The target was a DUF5659 domain-containing protein from Eubacteriales.

Target sequence: MGNSKYFYCYSYKLMCFLKSYGFRYVFKGKNSNSKSTYYAFKKSVDLDNVIILWNTIKYKLKEHKE

Starting nanobody, numbered sequentially along the chain: QVQLVESGGGLAKPGGSLRLSCVATGTSNSIGLMGWYRQAPGKDRELVAEIDNDRDTDYADSVKGRFTISRDDAKNAVYLQMSDLKSEDTAVYYCNIYVRIIRGGQRDLEEYWGQGTRVTVSS

The predicted pose of the binder on its target:
């Protein structure tokens, strides 16, 4: 019974952000139902930390623009 | 069962060339990131080159301009063309791939490694 070892990223901007921090997706595909492009990244503590940073930055920018 | 069959290693002189091949058998599923790693005696395994299923590539600085990675999806193969070989390229080279799988009705990915092929560069 396993959690996926991969983070499936549907955001092009987040994919580019992760790439700029040295992460590389291991598969690019399309969701067969939604036809949305996704990028699969191998999960790690460092990946999670950068995703948290991304969400923090997005929240701060949204808060500032109001 | 997915199996990786590596070939093309061996002995080369400095300045010479070798072409490594890795063929994945036992799957008709899509293959994602494919790559080559190497491990010299007494050192950690290091990335040499990788190519994703969008054909973007990345190379270790030590091999840029000398090595070229490519893939053939019809054959489920990845290749490493090594040119201008140096003694510091001496290592066991490992093929690494990610394959899309279906697990419990869900899409997922599985990582596979080859058994390694030795490259020796000596005068």
């Amino acid at each position: 019974m396993g959690n996926s070892k991969y983070f499936y990223c549907y955001s092009y901007k987040l994919m580019c952000f992760l790439k700029s921090y040295g992460f590389r997706y291991v598969f690019k595909g399309k969701n067969s139902n939604s036809k949305s492009t996704y990028y699969a990244f191998k999960k790690s503590v460092d990946l999670d930390n950068v995703i948290i940073l991304w969400n923090t930055i997005k929240y701060k920018l949204k808060e500032h623009k109001e | 069962q997915v199996q990786l069959v590596e070939s093309g290693g061996g002995l080369a002189k400095p300045g010479g060339s070798l072409r490594l091949s890795c063929v994945a058998t036992g799957t008709s599923n899509s293959i994602g990131l494919m790559g080559w790693y190497r491990q010299a005696p007494g050192k950690d395994r290091e990335l040499v080159a990788e190519i994703d299923n969008d054909r973007d590539t990345d190379y270790a600085d030590s091999v840029k301009g000398r090595f070229t990675i490519s893939r053939d999806d019809a054959k489920n193969a990845v290749y490493l063309q090594m040119s201008d070989l140096k003694s510091e390229d001496t290592a066991v080279y490992y093929c690494n791939i990610y394959v899309r799988i279906i697990r419990g009705g869900q899409r997922d990915l599985e990582e596979y490694w080859g058994q390694g092929t030795r490259v020796t560069v000596s005068s």

All structures and outcomes here came from computational prediction, and none was measured in an assay.

## Mutant 1: R100K and E111Y

Predicted binding with R100K and E111Y, both in CDR3, worsened relative to the starting design. Lysine kept the arginine's packing against target F27 and added a hydrogen bond to target Y38. Tyrosine gave up the glutamate's salt bridge to target K42 and found no lasting partner, while binder D108 lost its hydrogen bonds to target S4 and Y8. Together these losses may have outweighed the gains, and the starting design remained the running best.

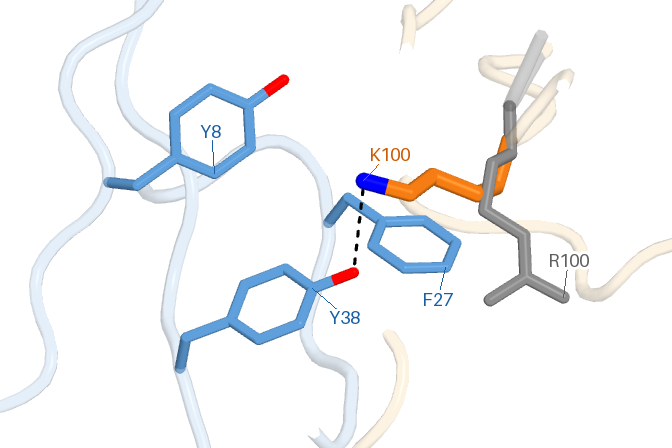
R100K beside target Y8, F27 and Y38, with the old side chain in gray, the new one in orange and target residues in blue. The close-ups each come from a single predicted structure, whose polar contacts are dashed; some don't hold up in repeat predictions, and the text doesn't count them.

## Mutant 2: L33F and D56S

Predicted affinity for the L33F and D56S mutant went down sharply. In CDR1, L33 had rested against target R24 and V26, with a backbone hydrogen bond to the latter. In CDR2, D56 had formed a salt bridge with target K19. The mutant could not be placed reliably on the target, so its contacts were unknown. Phenylalanine may have fitted the leucine's space poorly, and serine could not supply the aspartate's charge.

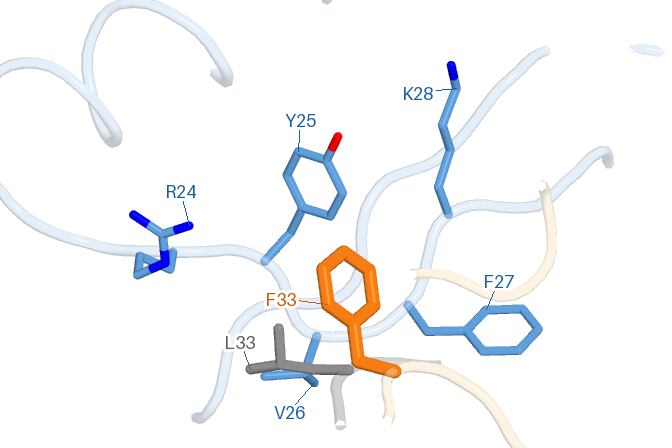
L33F beside the target stretch from R24 to K28.

## Mutant 3: N53D and L109F

With N53D and L109F, the binder was expected to bind far less avidly. N53 in CDR2 had lain against target F27 and hydrogen-bonded to the backbone of target K28, while L109 in CDR3 had contacted target Y6 and F27. No dependable model of the new complex emerged. Aspartate resembles asparagine in shape but lacks its hydrogen-bond donor, a possible handicap beside the target backbone, though this pair could not separate the two substitutions.

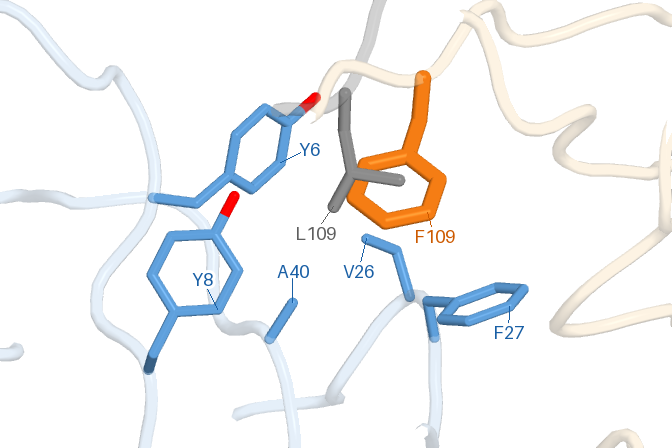
L109F among target Y6, Y8, V26, F27 and A40.

## Mutant 4: G32F and D54Q

The computed effect of G32F and D54Q on binding, judged against the running best, was a large reduction. G32 in CDR1 had only grazed target V26 and F27, and D54 in CDR2 had made a salt bridge with target K28. The mutant's position on the target was uncertain. Glutamine removed a complementary charge, and a large ring in place of glycine may have crowded the target or distorted the loop next to binder L33.

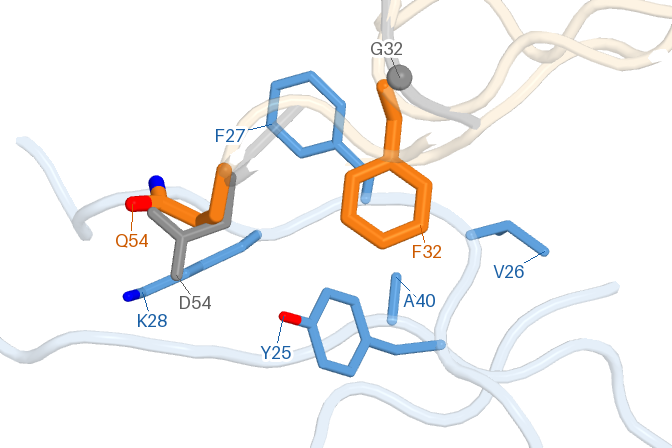
G32F and D54Q laid onto the earlier design's pose, with target Y25, V26, F27, K28 and A40.

## Mutant 5: L33D and N53S

Following L33D and N53S, the target was predicted to be bound worse than by the running best. Again the modelled complex was too uncertain to read. Aspartate would put a charge where leucine had covered the hydrophobic target V26, and serine may have been too short to reach target F27 and K28 as asparagine had. The starting design stayed in place.

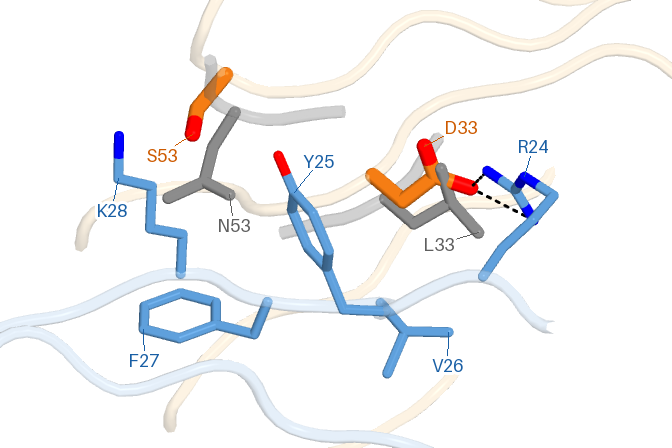
L33D and N53S along target residues R24 to K28.

## Mutant 6: R107S and L109F

Modelled binding with R107S and L109F improved. Where leucine had met target Y6 and F27, phenylalanine also reached target V26 and A40, and its backbone hydrogen-bonded to target Y6. Serine lost the arginine's hydrogen bond to the backbone of target K30 and only skimmed target Y6 and Y8. Elsewhere, binder D56, D58 and D108 gained salt bridges to target lysines.

The aromatic ring plausibly filled this hydrophobic patch more fully, although the smaller residue at binder position 107 may also have helped. L109F had appeared in mutant 3 as well, which pointed to N53D, or to that particular pairing, as the earlier problem. This mutant became the running best.

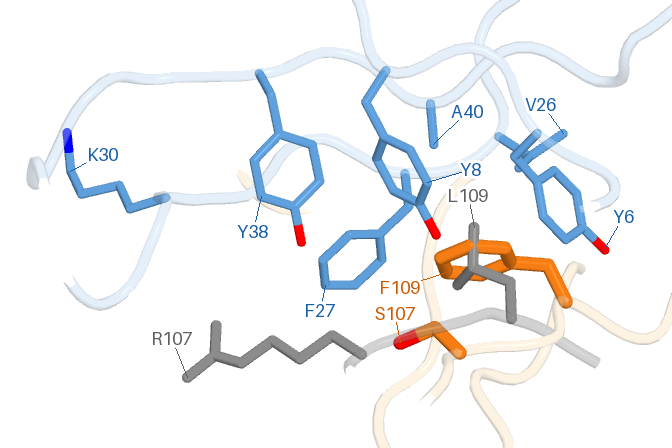
L109F and R107S with target Y6, Y8, V26, F27, K30, Y38 and A40.

## Mutant 7: S107G and D108F

Predicted affinity for the S107G and D108F mutant fell steeply. Binder D108 had formed a salt bridge with target K5 and a hydrogen bond with target Y6, whereas phenylalanine merely brushed that tyrosine. Glycine made no persistent contact, though serine had made little. Binder F109 also lost touch with target A40, suggesting that the pair had unsettled this part of CDR3. The mutant was discarded.

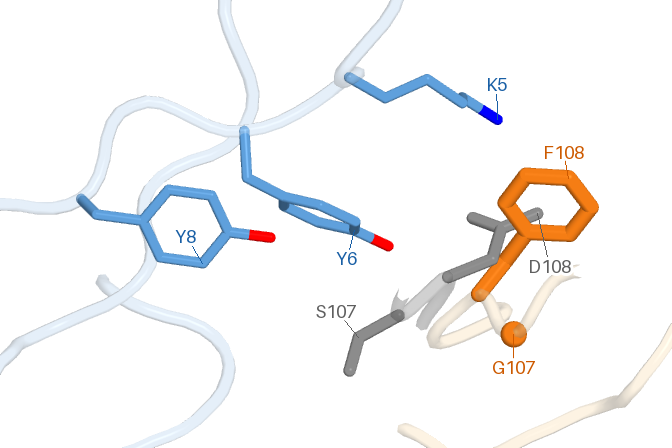
D108F and S107G near target K5, Y6 and Y8.

## Mutant 8: D52T and R100E

With D52T and R100E, the binder was predicted to bind more avidly. In CDR2, threonine gave up the aspartate's hydrogen bond to target Y25 but nestled against target R24 as well as Y25. In CDR3, glutamate leaned on target F27 just as arginine had, so that contact apparently did not require a positive charge.

Binder S30 regained contact with target F27, and binder D54 engaged target Y25, while the salt bridges gained in mutant 6 disappeared. Closer packing may have been worth more than those ion pairs. Both substitutions joined R107S and L109F in the running best.

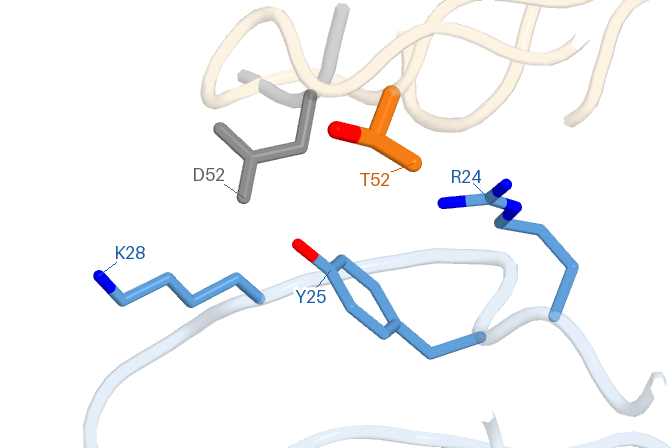
D52T beside target R24, Y25 and K28.

## Mutant 9: T52I and N53M

Judged against the running best, the predicted effect of T52I and N53M was a large loss of binding. Isoleucine contacted target Y25 and V26 in place of R24 and Y25. Methionine lay against target F27 and K28 but lacked the asparagine's hydrogen bond to the target backbone. Binder D54 also lost its packing against target Y25 and K28, so the bulkier, nonpolar pair may have displaced CDR2. Neither was kept.

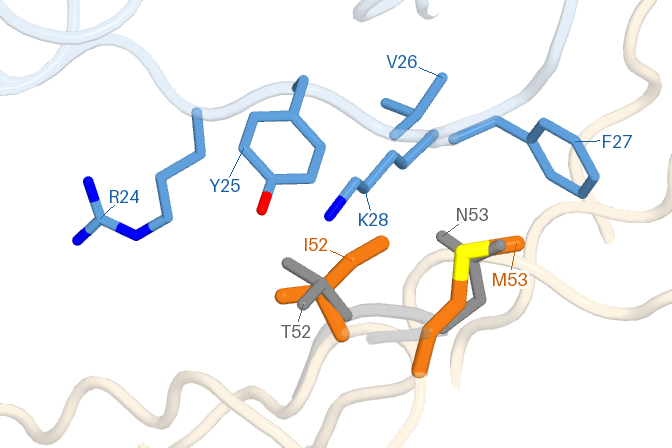
T52I and N53M with target residues R24 to K28.

## Mutant 10: T57V and D58I

Following T57V and D58I in CDR2, the target was expected to be bound about as well as by the running best. Threonine had scarcely reached target R24, and valine had no stable contact. Isoleucine preserved the aspartate's packing against that arginine without its salt bridge, suggesting that this ion pair contributed little. The running best was unchanged.

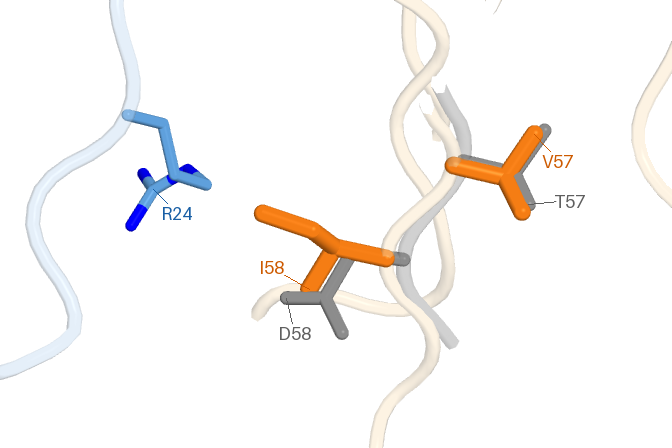
D58I and T57V beside target R24.

## Mutant 11: L33G and T57N

Computed binding with L33G and T57N worsened greatly. Glycine retained the backbone hydrogen bond to target V26 but had no side chain to cover target R24 and V26. Asparagine, like threonine before it, stayed at the fringe of target R24. The missing leucine was therefore the likelier cause, implying that backbone pairing alone was not enough here. The pair was dropped.

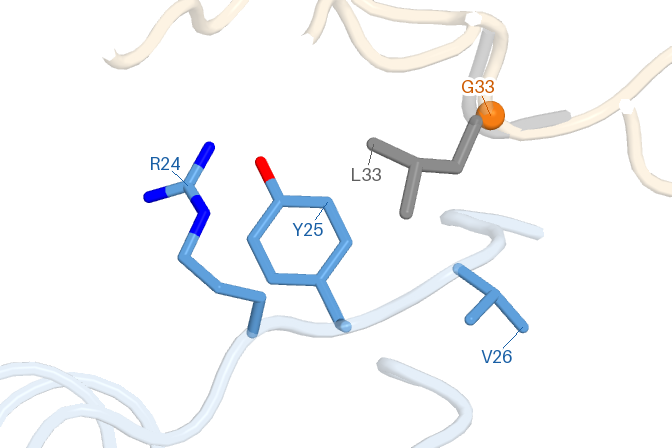
L33G beside target R24, Y25 and V26.

## Mutant 12: D54G and S107N

Predicted affinity for the D54G and S107N mutant stayed about the same. Glycine surrendered the aspartate's salt bridge to target K28 and hydrogen bond to target Y25. Neighbours may have compensated, since binder N53 now touched target K28 and binder D56 bonded to target Y25. Asparagine used its backbone to bond to target Y8 and Y38, the serine's partners in the running best.

The salt bridge from binder E111 to target K42 also vanished without evident net cost, so its loss alone probably did not explain mutant 1. The substitutions were not carried forward.

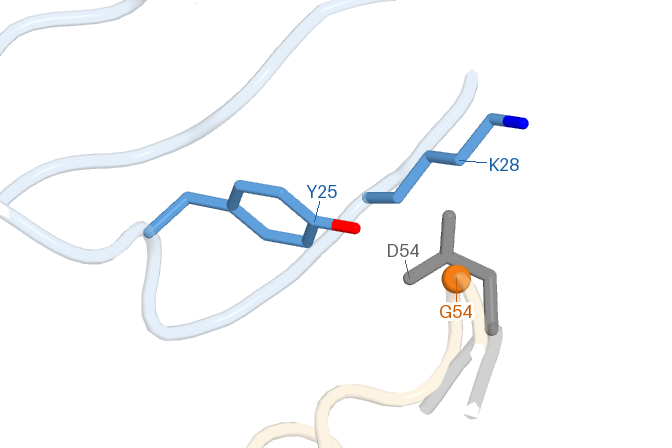
D54G beside target Y25 and K28.

## Mutant 13: G32R and E100D

With G32R and E100D, the binder was modelled as binding much less avidly. No trustworthy arrangement of the complex was obtained. As in mutant 4, a large residue replaced the glycine lying near target V26 and F27, consistent with a shortage of room there. Aspartate may also have been too short to reach target F27 as glutamate had. The running best stood.

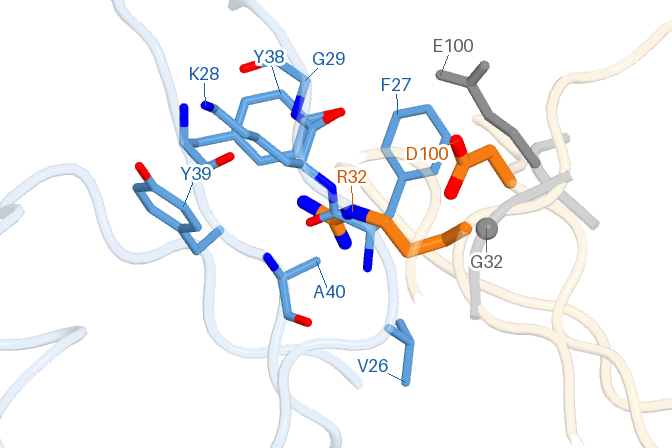
G32R and E100D laid onto the earlier design's pose, with target V26 to G29 and Y38 to A40.

## Mutant 14: T52R and D108N

The predicted effect of T52R and D108N on binding, compared with the running best, was a reduction. Arginine kept the threonine's packing and added a hydrogen bond to the backbone of target Y25, but brought a positive charge close to target R24. Binder D54 also lost its salt bridge to target K28. Asparagine settled against target Y6, which aspartate had only grazed. Repulsion between the arginines was a plausible cause, and neither substitution was retained.

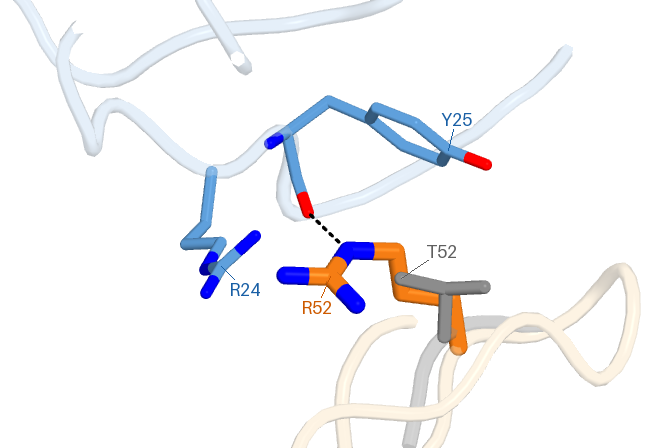
T52R beside target R24 and Y25.

## Mutant 15: S30N and I31F

Following S30N and I31F in CDR1, the target was predicted to be held about as well as before. Asparagine rested on target F27 as serine had, and phenylalanine, like isoleucine, hardly reached it. The added bulk seemed to find nothing new to cover, and the running best did not change.

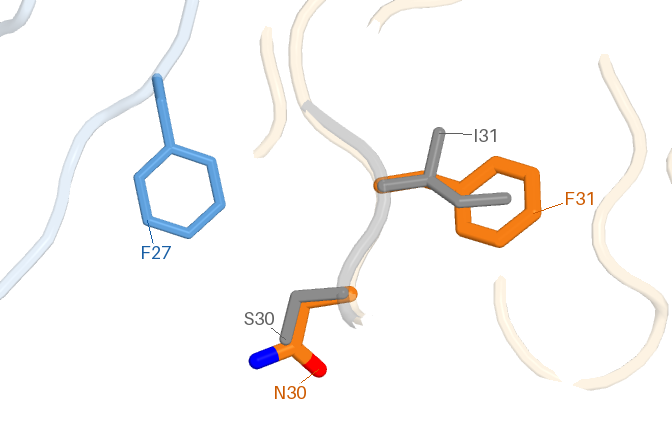
S30N and I31F near target F27.

## Mutant 16: E50N and S107G

Predicted binding with E50N and S107G improved. In CDR2, asparagine replaced the glutamate's salt bridge to target R24 with a hydrogen bond. Binder L33 and T52 stopped packing against that arginine, while the backbone of binder D56 bonded to it. In CDR3, glycine bonded through its backbone to target Y8 and Y38. New hydrogen bonds also linked binder G105 to target S32 and binder Q106 to target Y10.

Glycine's flexibility may have let the loop lie closer to the target, though its share could not be separated from that of E50N. Its presence here also made D108F the stronger suspect in mutant 7. Both substitutions were kept.

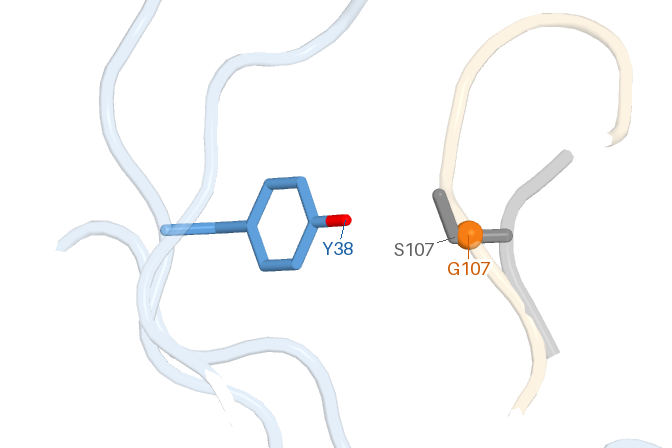
S107G beside target Y38.

## The overall best design

Mutant 16 was the overall best, with far better predicted binding than the start. It carried E50N, D52T, R100E, R107G and L109F.

Final sequence: QVQLVESGGGLAKPGGSLRLSCVATGTSNSIGLMGWYRQAPGKDRELVANITNDRDTDYADSVKGRFTISRDDAKNAVYLQMSDLKSEDTAVYYCNIYVEIIRGGQGDFEEYWGQGTRVTVSS

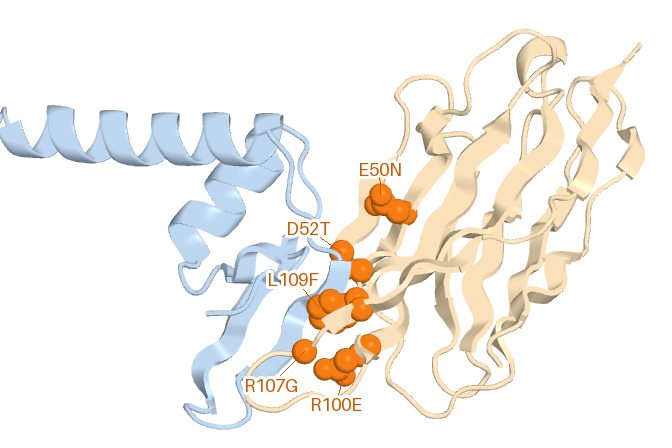
The whole final complex, with the target in pale blue, the binder in pale orange and side chains that differ from the start as orange spheres.

## What this target wants from a binder

Substitutions always came in pairs, so preferences at single positions remained inferences. The predictions favored hydrophobic cover for the target strand carrying V26 and F27. Binder L33 supplied both packing and a backbone hydrogen bond at target V26, while an aromatic residue at binder position 109 spanned target Y6, V26, F27 and A40. Target F27 was further enclosed by binder S30, E100 and N53, whose amide also bonded to the backbone of target K28.

Around that core, the predictions favored polar or acidic CDR2 residues facing target K19, R24 and K28, including asparagine at binder position 50, a compact threonine at 52 and aspartate at 56. Individual salt bridges from binder positions 50, 54, 58 and 111 appeared dispensable. In CDR3, glycine or a small polar residue at 107 suited backbone bonding near target Y8 and Y38. Binder positions 30, 31, 57 and 58 tolerated some change without benefit.

The predictions disfavored binders with a large residue at 32, any tested replacement of L33 or N53, isoleucine or arginine at 52, lysine or aspartate at 100, or phenylalanine or asparagine in place of D108.